Mutating a nanobody against the sigma(70) regulator Rsd

The target was Rsd, the regulator of the RNA polymerase sigma(70) subunit, from Alteromonadales.

Target sequence: MLSRNQEAKQRWGGQDQAIDRWLEERQLLLVQYCKLLGLPPYTENKGQLPSLENIHEFCETLVDYVSAGHFELYDRISEQAQSIDPKSKQVAEQVYPLIAVTTEAALKFNDTYGDAESDEQLKHFDADLSAVGEAIEARLELEDKLLQLLSHGELIEENTL

Starting nanobody, numbered sequentially rather than by an antibody scheme: QVQLQESGGGLVQPGGSLRLSCAASGDISGVLYMGWYRQAPGHQRELVAVKLRSGRVFYTESVKGRFTISRDNARKMVYLQMNSLKPEDTAVYYCNASLRPTPDPDDPRYAYWGQGTQVTVSS

The two are predicted to dock like this:
């Protein structure tokens, strides 16, 4: 997930303020997810229970991320849909329902853990964190397809590969 | 089920100010964000401002620095303070509450709308 976002930043970063802001929000989400898992560079968290503070912080960022995507990307594609080709419109129409499934997974995770006050409420946390991680990964792939539509529509430029 | 009622529209001179209010009733526990859209005659409905549950806000570019969205969660109210109004701001303004991000904000399965309030900025 982090390496995917680094590639997206290399491809589209520095060209558009809204896209830059969105990729930074994605970066923050992924860093917080890795922190909960105890992945490098957060290996000092491995073997410790996740703090409720870190869980709540992740949930807040997660809900913001899935809500903000509409205002950072999807509205721009919808406005442009009147001027883009039929193939690009078809791709967007196929992608949006799939993104909605990942939104529901994120909201379900937040419903369970966003207000958690005790370690007893974390009984299934590892499995639920893994499941929401899969939804996040699927969402990033779908969102990168939408970014490609914007670059072909001349709203953003790709950096040199 | 969510019901939204707008108020505060009217006629104002260029450079003037208005404050729109939106009262929400019903169960808003599933709402991701609340905000304001507007529609001028012959145009599609466009986003003006939205406020997420976290307090984060988004504005369309043409209103940045002039409009401010605020929210009173205890009273289930959302407000739009509109300053430095221009003739281009003339439209019907709709309060919106959305259950999920959607590329079509008119999809009735996922969005609630008020009836709208007219804002007219005289030239």
């Amino acid at each position: 997930m982090l390496s995917r976002n680094q590639e997206a930043k290399q491809r589209w970063g520095g060209q558009d303020q809204a896209i830059d802001r969105w990729l930074e929000e994605r970066q923050l989400l992924l860093v917080q997810y890795c922190k909960l898992l105890g992945l490098p560079p957060y290996t000092e968290n491995k073997g410790q229970l996740p703090s409720l503070e870190n869980i709540h912080e992740f949930c807040e960022t997660l809900v913001d991320y899935v809500s903000a995507g509409h205002f950072e990307l999807y509205d721009r594609i919808s406005e442009q849909a009147q001027s883009i080709d039929p193939k690009s419109k078809q791709v967007a129409e196929q992608v949006y329902p799939l993104i909605a499934v990942t939104t529901e997974a994120a909201l379900k995770f937040n419903d369970t853990y966003g207000d958690a006050e005790s370690d007893e409420q974390l009984k299934h946390f590892d499995a639920d964190l893994s499941a929401v991680g899969e939804a996040i990964e699927a969402r990033l792939e779908l969102e990168d397809k939408l970014l490609q539509l914007l670059s072909h529509g001349e709203l953003i430029e790709e950096n040199t590969l | 089920q969510v019901q939204l009622q707008e108020s505060g529209g009217g006629l104002v001179q260029p450079g003037g100010s208005l404050r729109l209010s939106c009262a929400a009733s019903g169960d808003i526990s599933g709402v991701l964000y609340m905000g304001w859209y507007r529609q001028a005659p012959g145009h599609q409905r466009e986003l003006v401002a939205v406020k997420l549950r976290s307090g984060r806000v988004f504005y369309t570019e043409s209103v940045k620095g002039r409009f401010t969205i605020s929210r009173d969660n205890a009273r289930k109210m959302v407000y739009l303070q509109m300053n430095s109004l221009k003739p281009e701001d003339t439209a019907v303004y709709y309060c919106n509450a959305s259950l999920r991000p959607t590329p079509d904000p008119d999809d009735p399965r996922y969005a609630y709308w008020g009836q709208g309030t007219q804002v007219t900025v005289s030239s």

All structures and binding effects described here were predicted by computation, and none was measured in a laboratory.

The first mutant, Y33N+R100V+T102H+P103T, had weaker predicted binding than the starting nanobody, which served as the template. In the template, Y33 of CDR1 lay against target F71, while in CDR3, R100 grazed target E104, T102 and P103 made backbone hydrogen bonds with target H70 and S78, and P103 touched target Y96. The mutant could not be placed reliably. A small, polar asparagine may have covered F71 poorly, but no single mutation could be blamed.

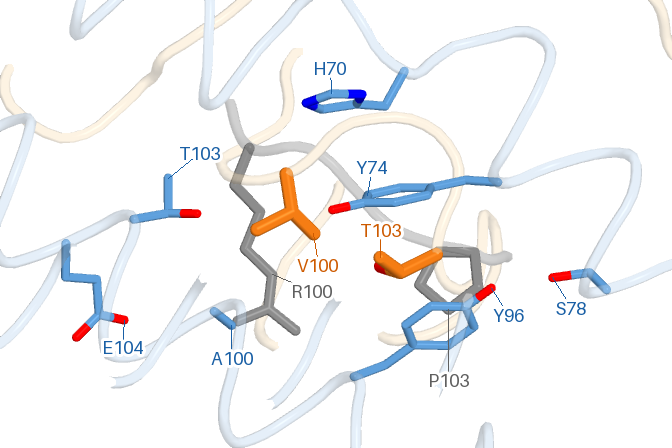
P103T and R100V near target H70, S78, Y96 and E104, with old side chains in gray, new ones in orange and target residues in blue. Here and below, any dashes link polar atoms that lie close in one sampled model; the text counts only contacts that most of the models share.

V50D+R56G+F58V+P103R was predicted to be damaging. In the template's CDR2, V50 and F58 both met target F71, and R56 formed salt bridges with target E25 and E72. No trustworthy complex emerged for the mutant. Plausible costs included a carboxylate beside a hydrophobic ring and the removal of two large side chains, while the effect of P103R in CDR3 could not be separated from these.

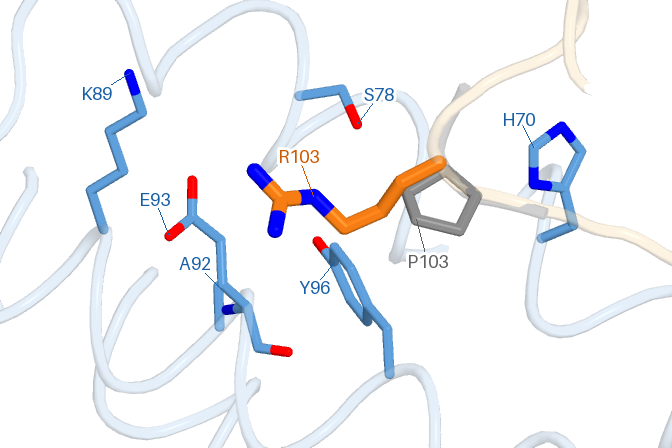
P103R, overlaid on the template's pose, with target H70, S78, E93 and Y96.

L52R alone lowered predicted affinity. The CDR2 leucine had rested against target S67 and F71, and the arginine mutant had no dependable binding position. A long, charged side chain was probably a poor substitute for a compact, oily one next to that ring.

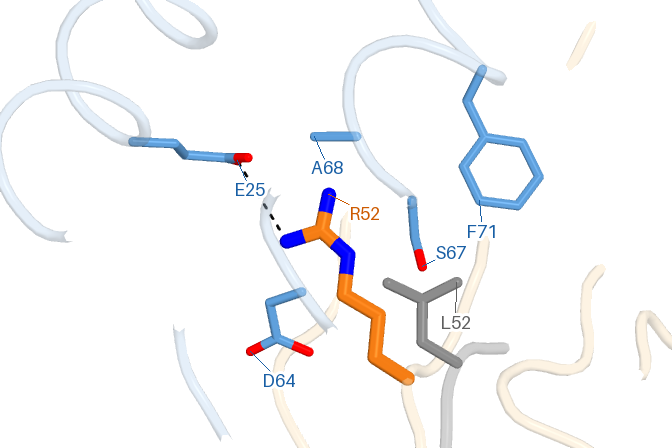
L52R beside target D64, S67, A68 and F71.

With P101Y, predicted binding was reduced. This CDR3 proline had nestled among target V66, S67, H70 and T103. Proline is small and restricts the backbone, so tyrosine may have crowded the site or loosened the loop, although the mutant's placement was too uncertain to tell.

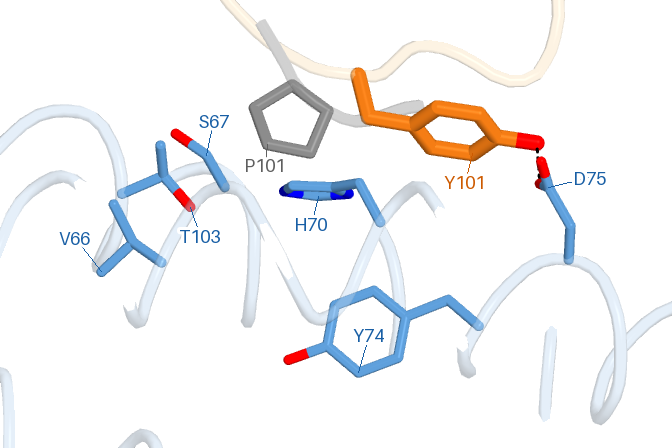
P101Y among target V66, S67, H70 and T103.

Y33F+F58Y was predicted to be tolerated, with no clear gain, and the template was kept. Binder F33 still met target F71, suggesting that the tyrosine hydroxyl there was dispensable. Binder Y58 also held on to F71, but lacked the contacts that F58 had made with target A68 and E72.

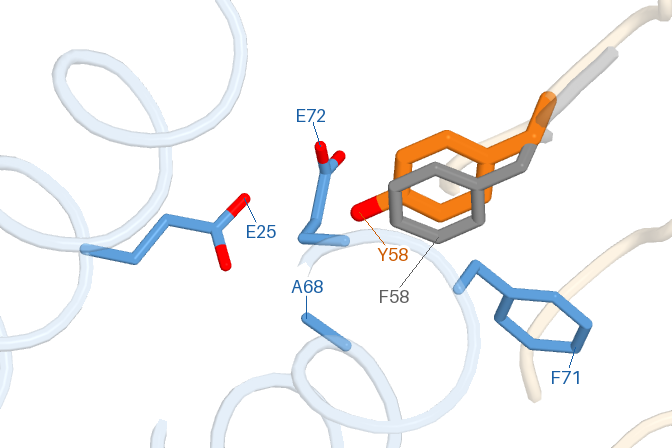
F58Y with target E25, A68, F71 and E72.

Predicted binding was weaker for L52I+F58V. The original CDR2 pair had together covered target S67, A68, F71 and E72, whereas the mutant gave no reliable contacts. Both replacements remained hydrophobic, so shape and reach seemed to matter too: isoleucine branches closer to the backbone than leucine, and valine is much shorter than phenylalanine.

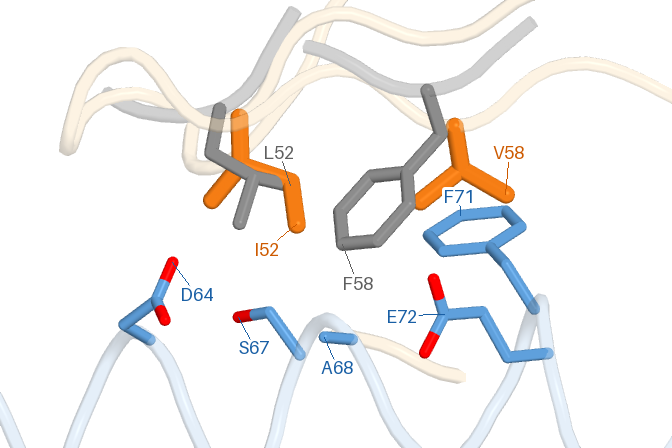
L52I and F58V facing target S67, A68, F71 and E72.

R56Y, in CDR2, was predicted to be damaging. The arginine had sat near the like charge of target R21, but had also paired with target E25 and E72. Losing those salt bridges may have outweighed any relief from repulsion, though the modelled complex was too doubtful to confirm it.

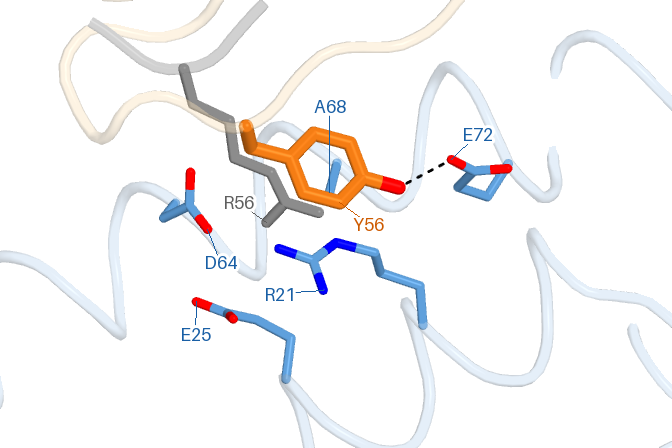
R56Y near target R21, E25 and E72.

For L52H+S54A+R100F+P103M, predicted affinity was lower. The mutations put a more polar residue beside target F71, removed the hydroxyl of binder S54, which had hydrogen-bonded to target D64, and changed CDR3 near target E104 and Y96. With no settled arrangement for the mutant, their separate contributions remained unknown.

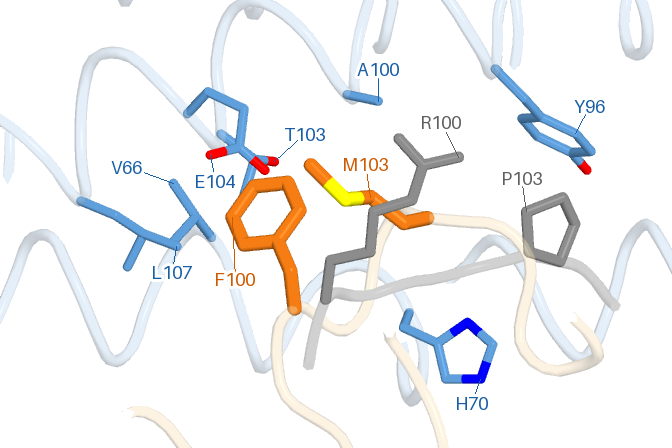
R100F and P103M, superimposed on the template's pose, with target H70, Y96, E104 and L107.

P101K reduced predicted binding. It exchanged the proline lying against target V66, S67, H70 and T103 for a flexible, charged chain, and the nanobody could no longer be positioned with confidence. Since tyrosine had also fared poorly, the site appeared to prefer proline's compactness or rigidity.

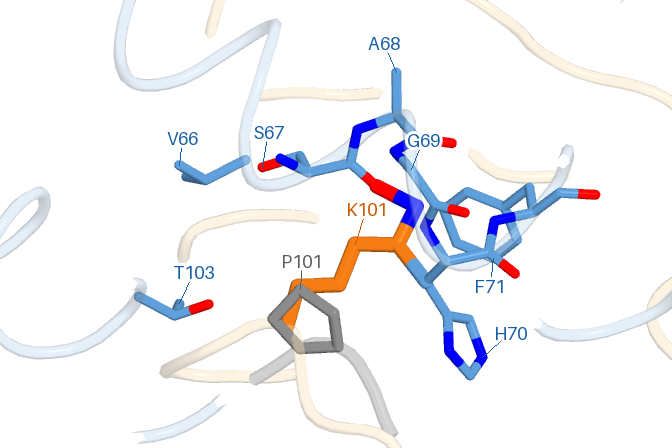
P101K surrounded by target V66, S67, H70, F71 and T103.

L32H left predicted binding essentially unchanged and was not carried forward. The CDR1 leucine had touched target L107, whereas histidine touched target V63. Meanwhile, binder P101 picked up target L107, and binder P103 traded target Y96 for H70, so contacts seemed to be redistributed without net benefit.

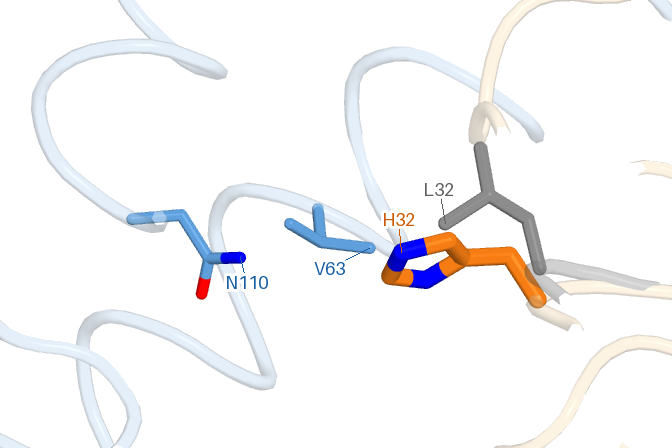
L32H near target V63 and N110, with the old binder laid onto the new pose.

The mutant L52F+S54A+R100N+T102W had lower predicted affinity. It introduced bulky rings where binder L52 had met target S67 and F71 and where binder T102 had bonded to target H70, and it removed the serine that bonded to target D64. Crowding or the missing hydrogen bond could have been responsible, but there was no credible complex to inspect.

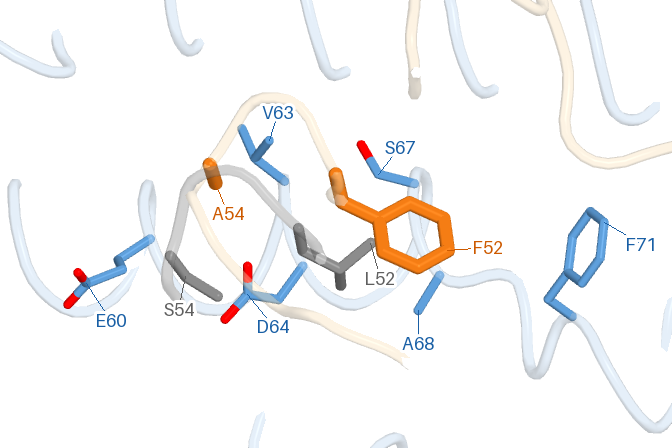
L52F and S54A alongside target E60, D64, S67 and F71.

Y33L+P103R made predicted binding much stronger, and this mutant became the template. Binder L33 preserved the contact with target F71, so an aromatic ring was evidently not required at that position. Binder R103 gave up the proline's contacts with target S78 and Y96, instead lying along target H70, making a backbone hydrogen bond with it and forming a salt bridge with target D75. Elsewhere, binder R53 paired with target D115, S54 reached target E60 and F58 reached target S67, while R56 stopped resting against target E25. Such scattered changes suggested that the whole nanobody had settled differently, and neither mutation could be credited alone.

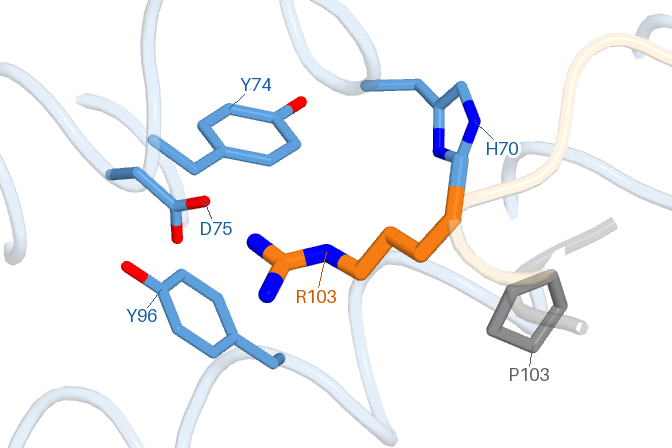
P103R with target H70, Y74, D75 and Y96, the old binder overlaid on the new pose.

On this template, R100W was predicted to be severely damaging. The CDR3 arginine had formed salt bridges with target E104 and D111 and leaned on target L107. Tryptophan could not supply those charge pairs, and the mutant showed no convincing binding position that might have compensated.

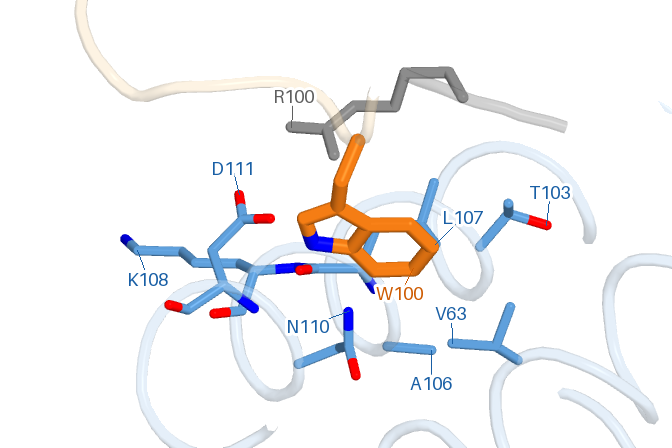
R100W, placed on the template's pose, near target V63, T103, L107 and D111.

L99K improved predicted binding and joined the template. Neither leucine nor lysine at this CDR3 position made a persistent contact with the target, and the salt bridges from binder R100 to target E104 and from binder R103 to target D75 disappeared. The contacts therefore did not explain the gain.

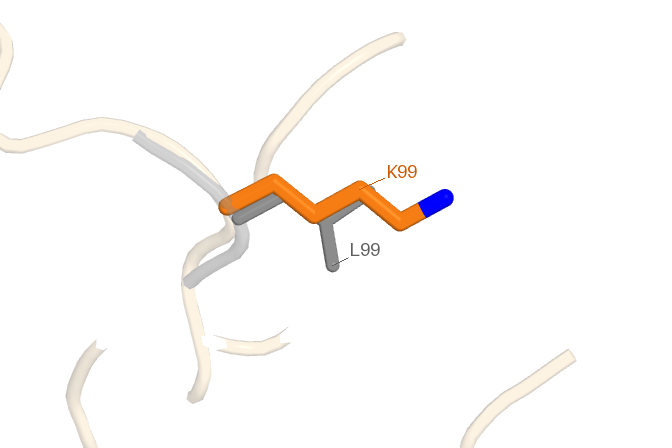
L99K, with no target residue close enough to be drawn.

Predicted affinity was far lower with L32R. The CDR1 leucine had only brushed target V63, L107 and N110, whereas arginine formed a salt bridge with target D111, and binder R100 regained its bridge to target E104. These contacts did not account for the loss. One possibility was that holding R32 and R100 near the same patch cost more in repulsion and lost hydration than the charge pairs repaid.

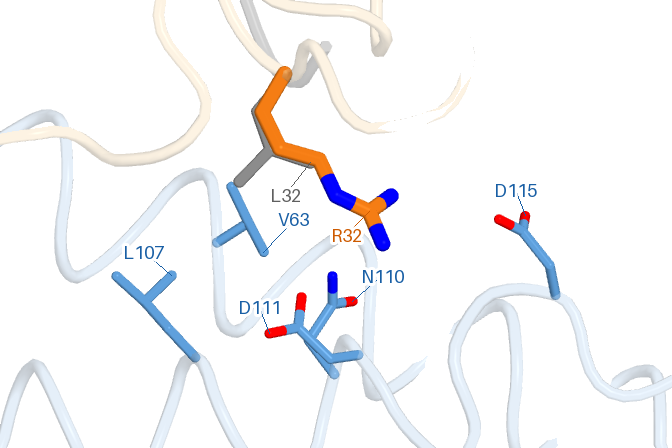
L32R near target V63, L107, N110, D111 and D115.

L52M+R103I greatly reduced predicted binding. Binder M52 kept the leucine's contact with target D64 and added target S67, and I103 touched target H70 where the template's arginine had no lasting partner. However, binder F58 lost target S67 and binder P101 lost target F71. Disturbed packing at the center may have outweighed both the local gains and the separation of framework K64 from the like charge of target R76.

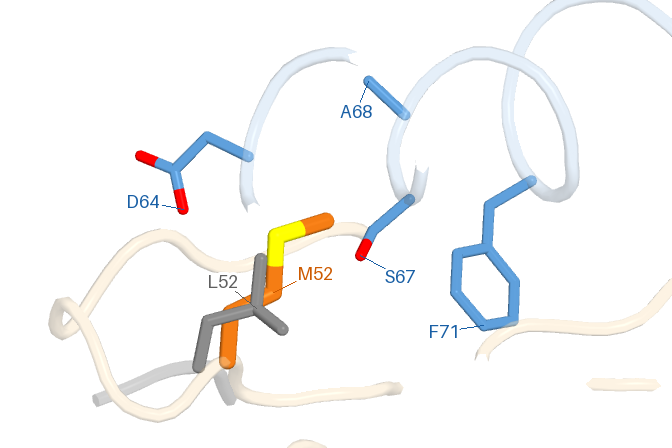
L52M next to target D64, S67, A68 and F71.

L32R+S98A+R100W+P108S was predicted to be advantageous and became the template. Where binder R100 had rested only on target L107, W100 spread across target L62, V63, V66, T103, A106 and L107, a largely nonpolar surface well suited to a broad indole ring. Binder R32 replaced the leucine's glancing contacts by lying against target V63 and G114, hydrogen-bonding to the G114 backbone and pairing with target D115. Binder P101 exchanged target L107 for V66 and H70, and binder R103 also met H70. A98 and S108 in CDR3 had no consistent target contacts.

Both L32R and R100W had been predicted to be very damaging alone, although R100W had been tested before L99K was present. Perhaps replacing R100 let R32 find a better site, or the mutations at 98, 99 and 108 helped the loop present the tryptophan.

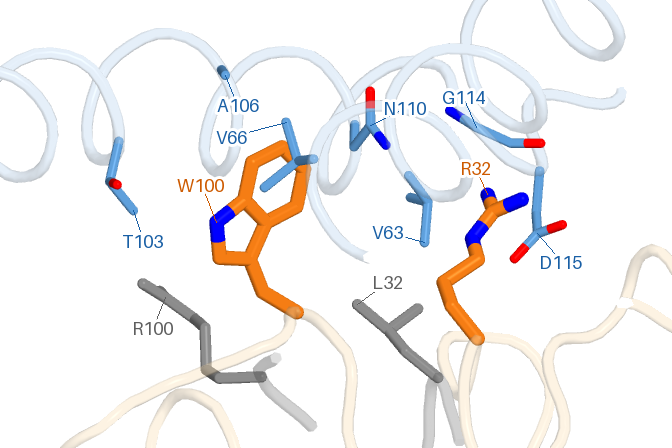
R100W and L32R with target V63, V66, T103, A106, G114 and D115.

The reversion W100R made predicted binding much weaker. Arginine recovered the salt bridge with target E104 and still touched target L107, but abandoned the rest of the nonpolar patch. Binder R32 also lost its packing against target G114, as did P101 against target V66 and Y110 against target L107. This single mutation showed that W100 mattered greatly in this background, probably by covering the patch and steadying its neighbors.

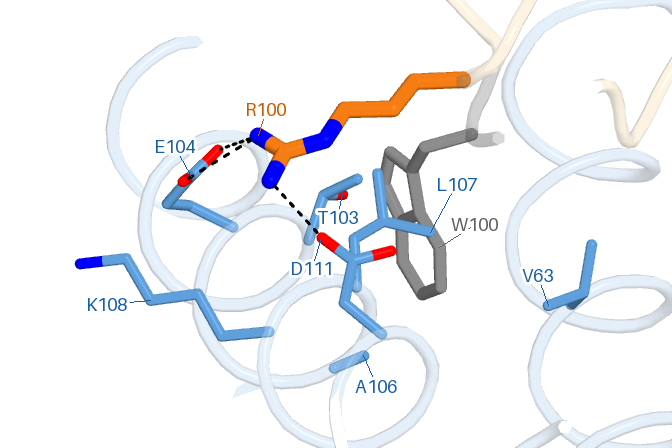
W100R among target V63, T103, E104, L107 and D111.

The best design overall was therefore L32R+Y33L+S98A+L99K+R100W+P103R+P108S, with a confidently modelled interface and far stronger predicted binding than the starting nanobody.

Final sequence: QVQLQESGGGLVQPGGSLRLSCAASGDISGVRLMGWYRQAPGHQRELVAVKLRSGRVFYTESVKGRFTISRDNARKMVYLQMNSLKPEDTAVYYCNAAKWPTRDPDDSRYAYWGQGTQVTVSS

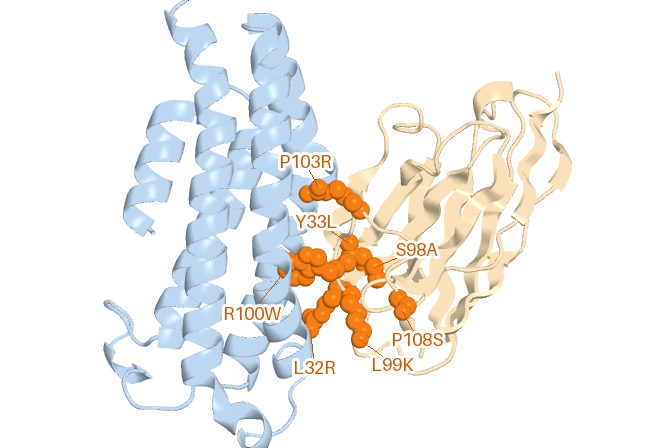
The whole final complex, with the target in pale blue, the binder in pale orange and side chains that differ from the start as orange spheres.

Taken together, the predictions favored a binder that covered two neighboring nonpolar areas on the Rsd helices. Target F71 was enclosed by binder L33, framework L47, V50, F58 and P101, with L52 close by on target D64 and S67. These positions called for well-fitted hydrophobic side chains, particularly leucine at 52 and proline at 101, and probably an aromatic ring at 58. The area around target V63, V66 and L107 favored tryptophan at binder position 100, but only alongside the accompanying CDR1 and CDR3 mutations.

Around that core, the favored design used polar groups: binder R32 and R53 paired with target D115, S54 bonded to target D64, Y110 bonded to target E104, and R103 lay against target H70. It also retained R56, and K99 helped without a steady contact. The predictions argued against arginine at binder position 52, tyrosine or lysine at 101, tyrosine at 56, and arginines at 32 and 100 together. Extra salt bridges did not reliably raise predicted affinity, least of all when they came at the expense of close hydrophobic packing.